# Substitutions in a nanobody against a head-tail connector protein

The starting design is a nanobody (VHH) that sits across a mostly helical face of its target, a head-tail connector protein from Nitrobacteraceae. All structures and outcomes here are computed predictions, with no assay behind them.

Target: MPIVVVTPPTVFPVSRADAKKHLHAEEFADDDVYIDGLIAAATGHMDGPAGSLGRAIMPQVLEWRGDSFGFCDIRLAFPPVVNIVSVKYDDEDGAEQIVPGTDYRLVGQPGMPRVALTYGASWPQVMSQSEAVRVRYNAGYPDAASVPAPIKQAILLLVGHWYANREAVVVGSTVAELPLAVRGLLFPFQSLA

Starting nanobody: QVQLVETGGGLVQPGGSLKLSCAASGSISSFNMVGWYRQAPGKQRELVATMVGESLTLSEDSVKGRFTISRDNAKNTVYLQMNSLKPEDTAVYYCNARDVDFFATFYWGQGTQVTVSS

This is the structural model for those sequences.
């Protein structure tokens, strides 16, 4: 797995208030903590490297780790990619070094974000070891308002389903139509990492 | 199919501590929401604490600062550390785990009794 989470998101695409409106629960506070948990669970299913969507939804810091710079541009997973924070490497003596920001560019936006060399630049020599190269970058939509509506609706559908079933004492429970609706909303945003 | 079994309940004096364990019959690493609920006599089952993913914890205000949920995926076990116990914490405590991959797969334990009285 070449991508790790450096800083996880601190916010969610759907607020408690939005979820309570969807659930018709604005008059109650008794379920507020539970609703927060459902929002977090639904979001975690989709957002970032731990999610199934292949996208960063809320702002987060990710890091690509590789053994070398390679011969091709470094593809960055989990769009939208915002910018590159740093490119670091272990030199031949094992000391951590920083590639100057003028030596590389973020290219291929929005469809195929990659780190490429600036014309005339070259990658430095790296120590022969695992994860000797580390590219840190910002990813995700800038705020909840910027998150595409179908993603927010998919979260609300999951929250609504789980909320309606909170009182059941069951061993395994499935709803066939929910996966199709959620999958349909998310299909345009699926990304191969 | 995963089975959940709670242990660690019992009788304790006010101010005391208990640690509940919820042992799963299979891997819990795929469960992105685990939690503890309680049901006092004559009351509805209520959420006490939940963990979303590996690290995000949420607790009801009545237990915040006193109860801590944790999980150990290697041992397939969920825990509830209960400190500064009060008589109003007396209830049957249930473990819950959810696999939220698009189907709401819910697993409940059978419960363990916690009684706080002098």
């Amino acid at each position: 797995m070449p991508i790790v989470v450096v800083t996880p998101p601190t916010v969610f695409p759907v607020s408690r208030a939005d979820a309570k409106k969807h659930l018709h629960a604005e008059e109650f506070a008794d379920d507020d903590v539970y609703i927060d948990g459902l929002i977090a669970a639904a979001t975690g299913h989709m957002d970032g490297p731990a999610g199934s969507l292949g996208r960063a939804i809320m702002p987060q810091v990710l890091e690509w780790r590789g053994d070398s710079f390679g011969f091709c541009d470094i593809r960055l997973a989990f769009p939208p990619v915002v910018n590159i924070v740093s490119v670091k490497y272990d030199d031949e003596d094992g000391a951590e070094q920083i590639v100057p920001g003028t030596d590389y560019r973020l290219v291929g936006q929005p469809g195929m974000p990659r780190v490429a060399l600036t014309y005339g630049a070259s990658w430095p020599q790296v120590m022969s070891q695992s994860e000797a190269v580390r590219v840190r970058y910002n990813a995700g939509y800038p705020d909840a308002a910027s998150v595409p509506a179908p993603i927010k609706q998919a979260i609300l559908l999951l929250v609504g389903h789980w909320y309606a079933n909170r009182e059941a004492v069951v061993v395994g429970s499935t709803v066939a139509e929910l996966p199709l609706a959620v999958r349909g909303l998310l299909f345009p945003f699926q990304s191969l990492a | 199919q995963v089975q959940l079994v709670e242990t660690g309940g019992g009788l304790v004096q006010p101010g005391g501590s208990l640690k509940l364990s919820c042992a799963a019959s299979g891997s819990i690493s795929s469960f992105n929401m685990v939690g503890w609920y309680r049901q006092a006599p004559g009351k509805q089952r209520e959420l006490v604490a939940t963990m979303v993913g590996e690290s995000l914890t949420l607790s009801e205000d009545s237990v915040k600062g006193r109860f801590t949920i944790s999980r150990d995926n290697a041992k397939n076990t969920v825990y509830l550390q209960m400190n500064s116990l009060k008589p109003e914490d007396t209830a049957v405590y249930y473990c819950n785990a959810r696999d939220v991959d698009f189907f709401a797969t819910f697993y409940w334990g059978q419960g363990t009794q916690v009684t706080v009285s002098s």

Numbering runs sequentially along each chain, not by an antibody scheme. The nanobody's framework residues L47 and E60, CDR1 residue M33 and CDR2 residues V52 and L58 cover the target's helical stretch from V33 to A41. In CDR3, R98 hydrogen-bonds to target Y34, V100 meets target H45 and W162, and F102 and F103 rest against target P179.

## Design 1: D99→S/A104→Q

In CDR3, D99 has no lasting target contact, and A104 only grazes target W162 and S173. The pair is predicted to be advantageous and becomes the best design so far. S99 stays uninvolved, while Q104 lies against target W162 and hydrogen-bonds to the N165 backbone. Glutamine's reach and amide plausibly help, though losing the aspartate's charge could also matter.

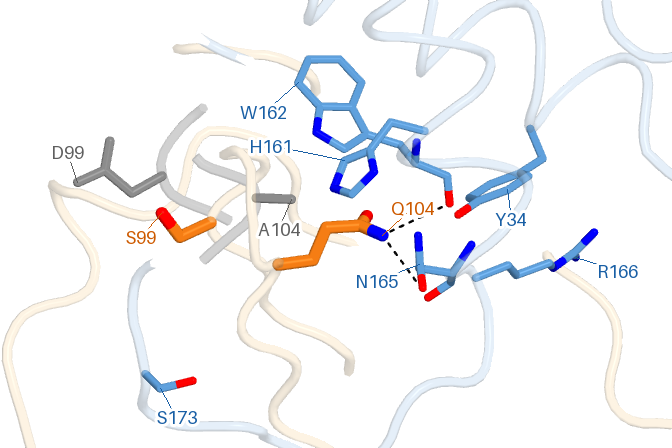
D99→S/A104→Q near target W162 and N165, with old side chains gray, new ones orange and target residues blue. These views use one predicted model apiece and draw its polar contacts as dashes; the description keeps to bonds found in a majority of the models.

## Design 2: N32→L/F102→R/F103→R/Q104→S

N32 in CDR1 hydrogen-bonds to target H45. F102 now contacts target L158, H161, L178 and P179, F103 contacts target T174 and V175, and Q104 holds target W162 and N165. Computed binding falls sharply, and no reliable complex emerges. Arginines may suit this largely nonpolar surface poorly, but no single substitution can be blamed.

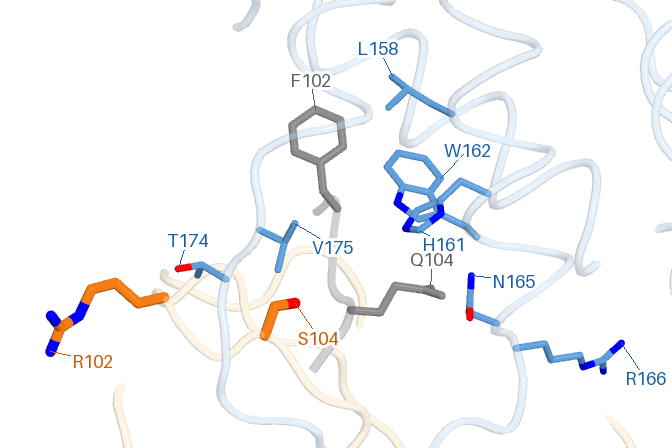
F102→R/Q104→S, overlaid on the earlier pose, near target L158, H161 and W162.

## Design 3: L58→Y

L58 in CDR2 rests against target D36. This substitution alone is predicted to be very damaging, leaving the nanobody's placement uncertain. Leucine's particular size and shape may matter beside the helix, although that one contact hardly explains so large a loss.

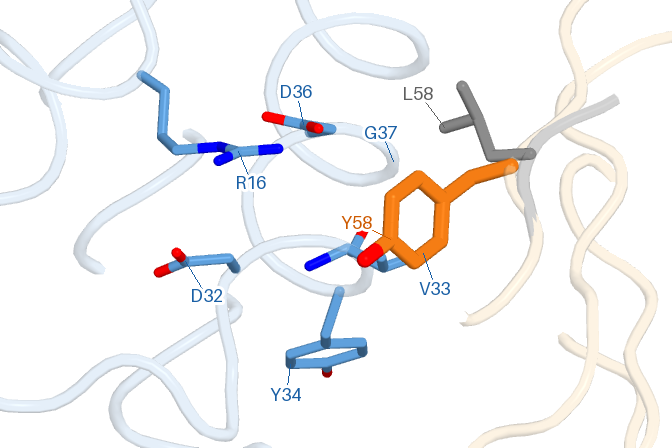
L58→Y, overlaid on the earlier pose, near target V33, D36 and G37.

## Design 4: N32→L/S55→G/F102→D/Q104→A

S55 in CDR2 makes no persistent contact, whereas N32, F102 and Q104 engage target H45, the L158 patch and W162, respectively. The set is predicted to be severely harmful, with no dependable binding mode. Possible causes include lost side-chain hydrogen bonds and a carboxylate placed among leucines.

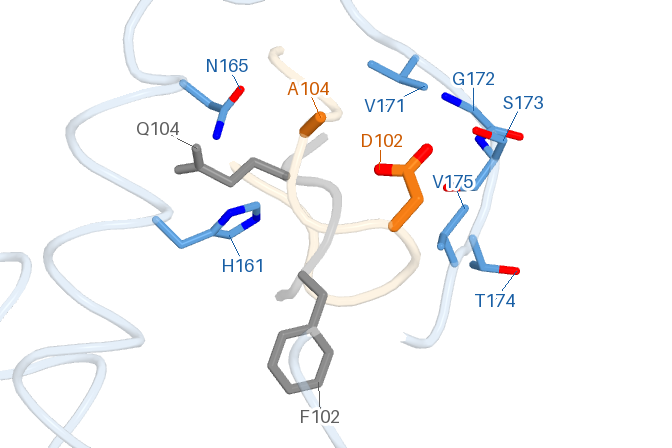
F102→D/Q104→A, overlaid on the earlier pose, near target H161 and N165.

## Design 5: L58→I/S59→E/R98→Y/F103→W

L58 touches target D36, and S59 brushes target V33. R98 lies against and hydrogen-bonds to target Y34, while F103 meets target T174 and V175. Computed binding goes down steeply, and no convincing arrangement is found. Losing the arginine or adding a negative charge near an acidic stretch could each contribute.

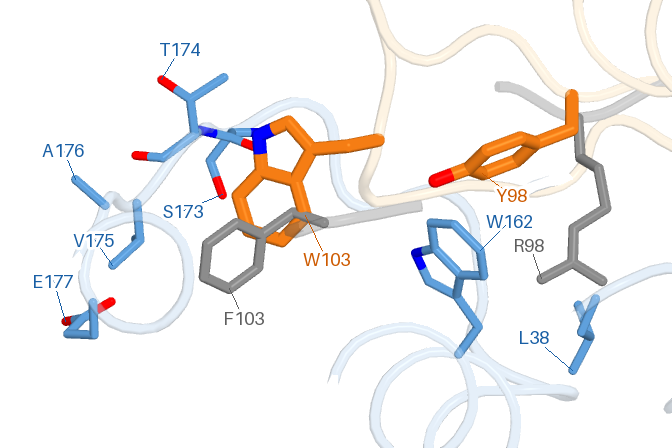
R98→Y/F103→W, overlaid on the earlier pose, near target L38, W162 and V175.

## Design 6: F102→Y

F102 sits against target L158, L178 and P179, with a backbone hydrogen bond to H161. Adding just a hydroxyl is predicted to be highly damaging, and the complex becomes uncertain. With CDR3 arranged this way, the ring's nonpolar surroundings may offer the hydroxyl neither room nor a partner.

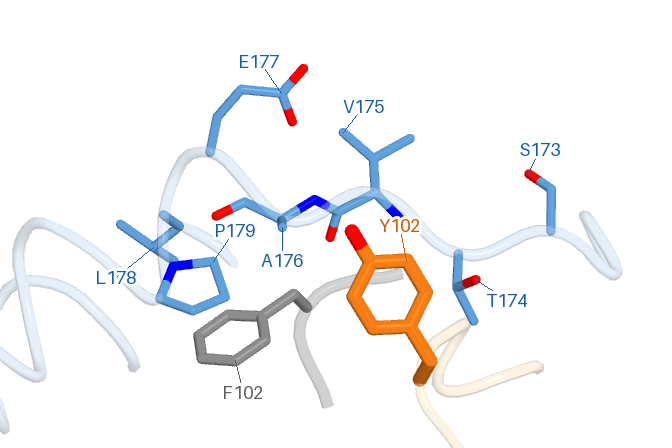
F102→Y, overlaid on the earlier pose, near target L178 and P179.

## Design 7: N32→Q/V100→S/F103→L/Y107→S

N32 and the V100 backbone hydrogen-bond to target H45. V100 also touches target W162, F103 meets target T174 and V175, and Y107 has no regular partner. The set is predicted to be tolerated without gain, so Design 1 stays best.

Q32 touches target A41, S100 keeps the backbone bond, L103 retains target V175, and S107 grazes target V169. Framework R45 gains a salt bridge to target E167, perhaps offsetting the loss of Q104's contacts and of D101's backbone bond to target W162.

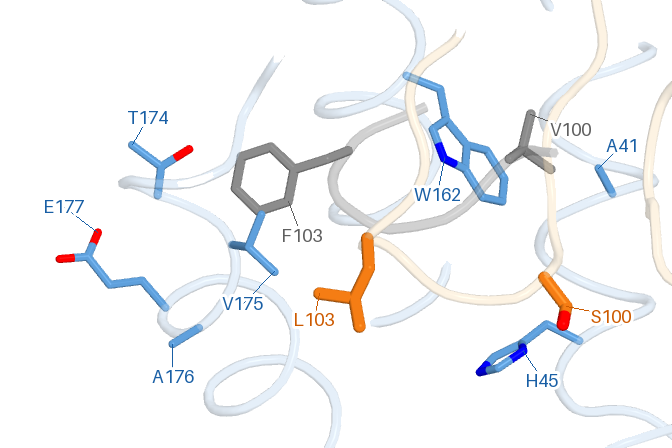
V100→S/F103→L near target H45, W162 and V175.

## Design 8: L56→W

L56 in CDR2 leans on F12 in a target loop. Computed binding goes down. W56 still touches target F12, so the larger ring finds no new partner, and Q104 loses its bond to target N165. The extra bulk may nudge the nanobody enough to disturb CDR3.

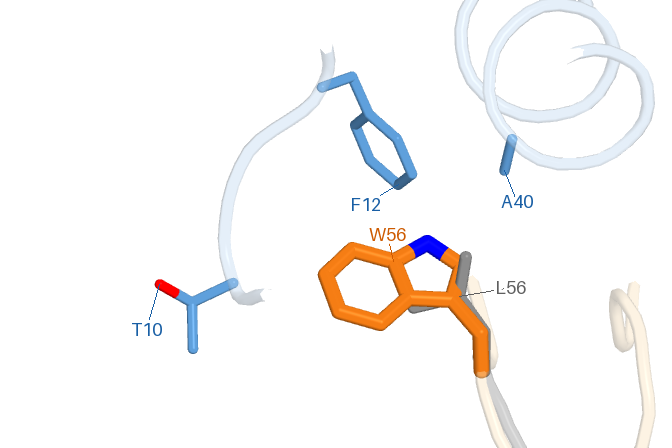
L56→W near target T10, F12 and A40.

## Design 9: S59→Y/F102→Y

S59 skims target V33, and F102 occupies the target's L158, L178 and P179 patch. The pair is predicted to be very harmful and gives no trustworthy complex. F102→Y does this by itself, so little can be learned about Y59.

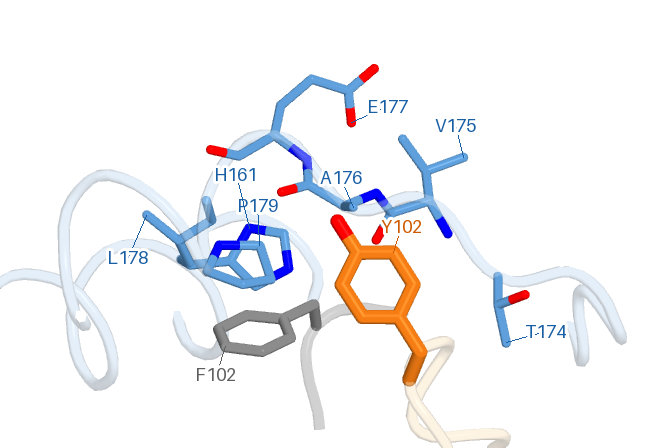
F102→Y, overlaid on the earlier pose, near target H161, L178 and P179.

## Design 10: M33→A/L58→F/F102→Y/Y107→I

M33 covers target Y34, G37 and L38, L58 meets target D36, F102 sits by target L158, and Y107 is unengaged. A large drop in computed binding follows, without a settled placement. Alanine probably leaves a gap over the helix, but F102→Y could account for the result alone.

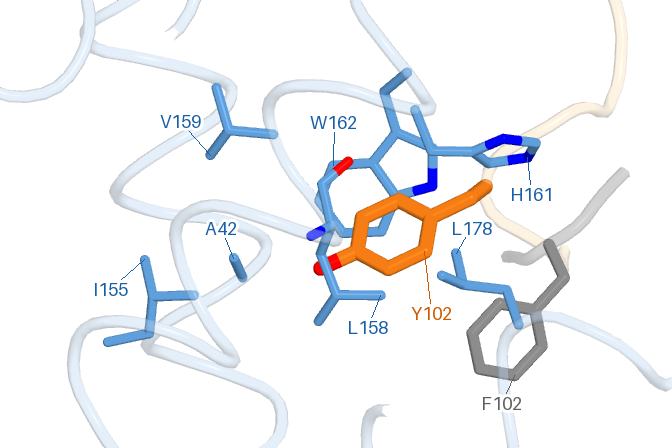
F102→Y, overlaid on the earlier pose, near target L158, H161 and L178.

## Design 11: V52→A/L58→E/D101→S/F102→Y

V52 fits against target G37, A40 and A41, and L58 against target D36. The D101 backbone bonds to target W162, while F102 lies by target L158. These substitutions are predicted to be strongly damaging, with no credible docking. Besides the cost of tyrosine, E58 might repel target D36, and A52 might cover the helix less well.

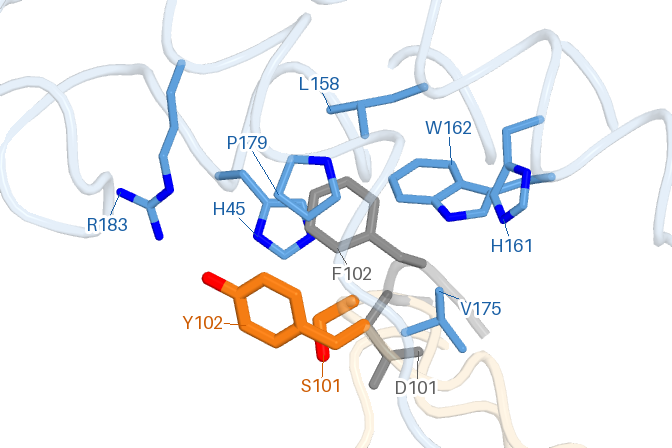
D101→S/F102→Y, overlaid on the earlier pose, near target L158, W162 and P179.

## Design 12: F106→V

F106 in CDR3 presses against R166 and A168 in a target loop. Computed binding goes up, making this the best design so far. V106 only brushes target R166, A168 and V169. Added contact does not explain the gain, but a smaller side chain may relieve crowding against the loop.

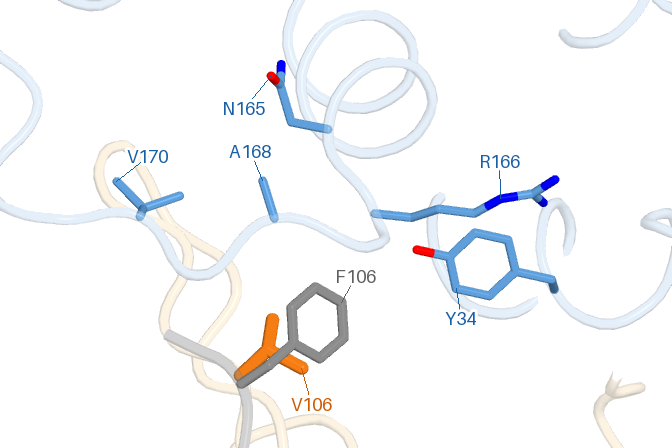
F106→V near target R166, A168 and V170.

## Design 13: D101→L/F102→Y/V106→A/Y107→S

The D101 backbone bonds to target W162, and F102 now touches target L158, P179 and V182. V106 skims the target's R166 loop, and Y107 lacks a steady partner. The combination is predicted to be helpful and takes over as the best design so far.

The nanobody shifts. L101 and Y102 both lie against target H45, to which the L101 backbone also hydrogen-bonds. A106 has no stable contact, and S107 grazes target V169. N32 gains contacts with target A41 and H45, and M33 with A41. Meanwhile Q104 releases target W162 and N165, and R98 stops lying against target Y34. Tyrosine probably fits now because it has left the nonpolar patch, though the four substitutions share the credit.

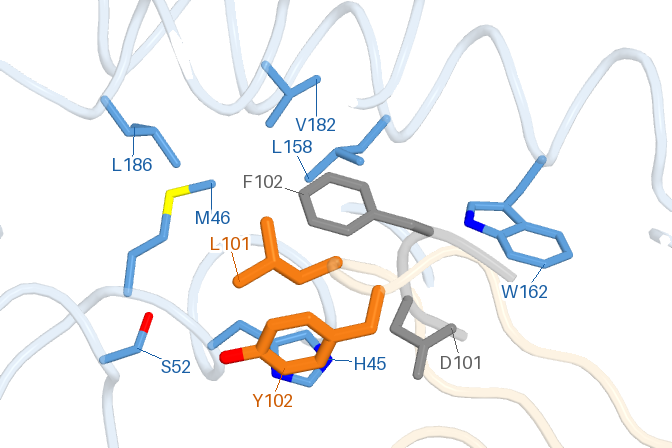
D101→L/F102→Y near target H45, L158 and W162.

## Design 14: L58→P/L101→Y

L58 still touches target D36, and L101 engages target H45 through both packing and a backbone bond. Computed binding drops heavily, and the placement becomes unreliable. Proline could distort CDR2, or tyrosine could crowd target H45, and the pair cannot separate these effects.

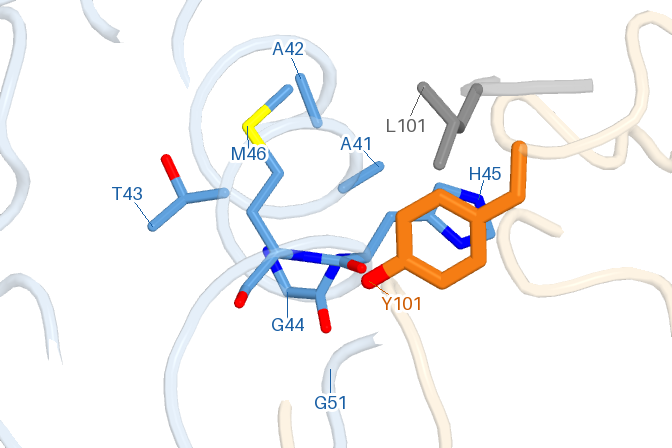
L101→Y, overlaid on the earlier pose, near target A42, H45 and M46.

## Design 15: L101→G

This removes the side chain resting on target H45, and it is predicted to be harmful. The nanobody shifts, and the G101 backbone bonds to target W162, as D101's did. R98 picks up target R166 and Q104 regains target W162, but N32 loses its bonds to target A41 and H45. Leucine therefore seems to hold CDR3 in the arrangement centered on that histidine.

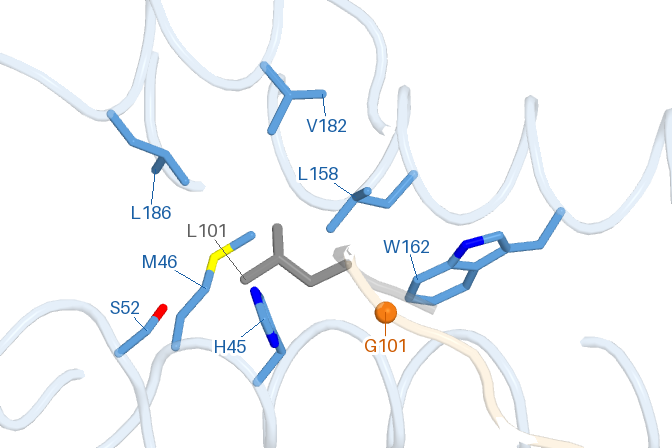
L101→G near target H45, M46 and W162.

## Design 16: S99→H

S99 lightly touches target H45 and W162. Histidine is predicted to be harmless but no improvement, so it is not kept. H99 settles against target H45, and L101 gains target A42, M46 and L158. However, N32 loses its hold on target H45, and V100 its backbone bond there, suggesting an even trade.

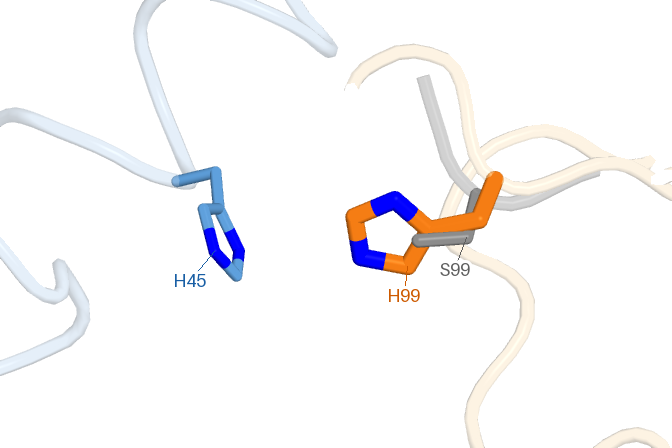
S99→H beside target H45.

## The final design

Design 13 is the best overall, with computed binding far above the start and a confidently modelled interface. It carries D99→S/D101→L/F102→Y/A104→Q/F106→A/Y107→S.

Final nanobody: QVQLVETGGGLVQPGGSLKLSCAASGSISSFNMVGWYRQAPGKQRELVATMVGESLTLSEDSVKGRFTISRDNAKNTVYLQMNSLKPEDTAVYYCNARSVLYFQTASWGQGTQVTVSS

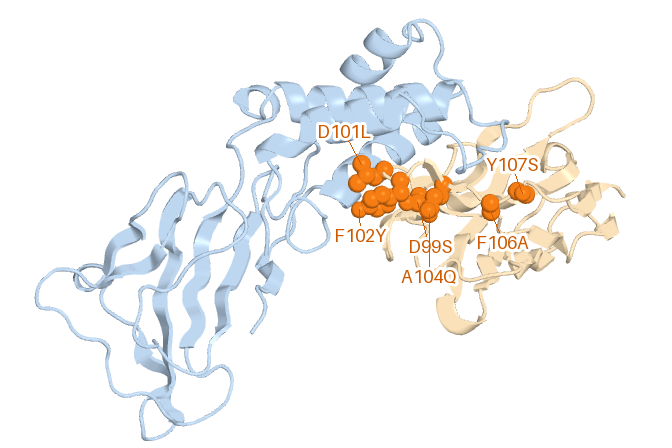
The final complex, with the target pale blue, the nanobody pale orange and side chains that differ from the start as orange spheres.

## What this target wants from a binder

The predictions favor nonpolar coverage of the target's V33 to A41 stretch by nanobody M33, L47, V52 and L58, with R98 hydrogen-bonding to target Y34. Target H45 is a hub, taking hydrogen bonds from N32 and the backbones of V100 and L101, while L101 and Y102 lie against it. The target's L158, H161, L178 and P179 patch takes a hydrophobic side chain, supplied in the final design by F103. Nearby, V100 and T105 cover target W162, and framework R45 and W108 engage target E167.

The predictions also favor a small residue at nanobody position 106 and leucine over glycine at 101. They argue against tryptophan at 56 and against replacing L58, although only tyrosine is tested alone there. Charged or hydroxyl-bearing side chains are best kept out of the nonpolar patch: tyrosine at 102 is favored only with the accompanying CDR3 substitutions, in a pose that puts it against target H45.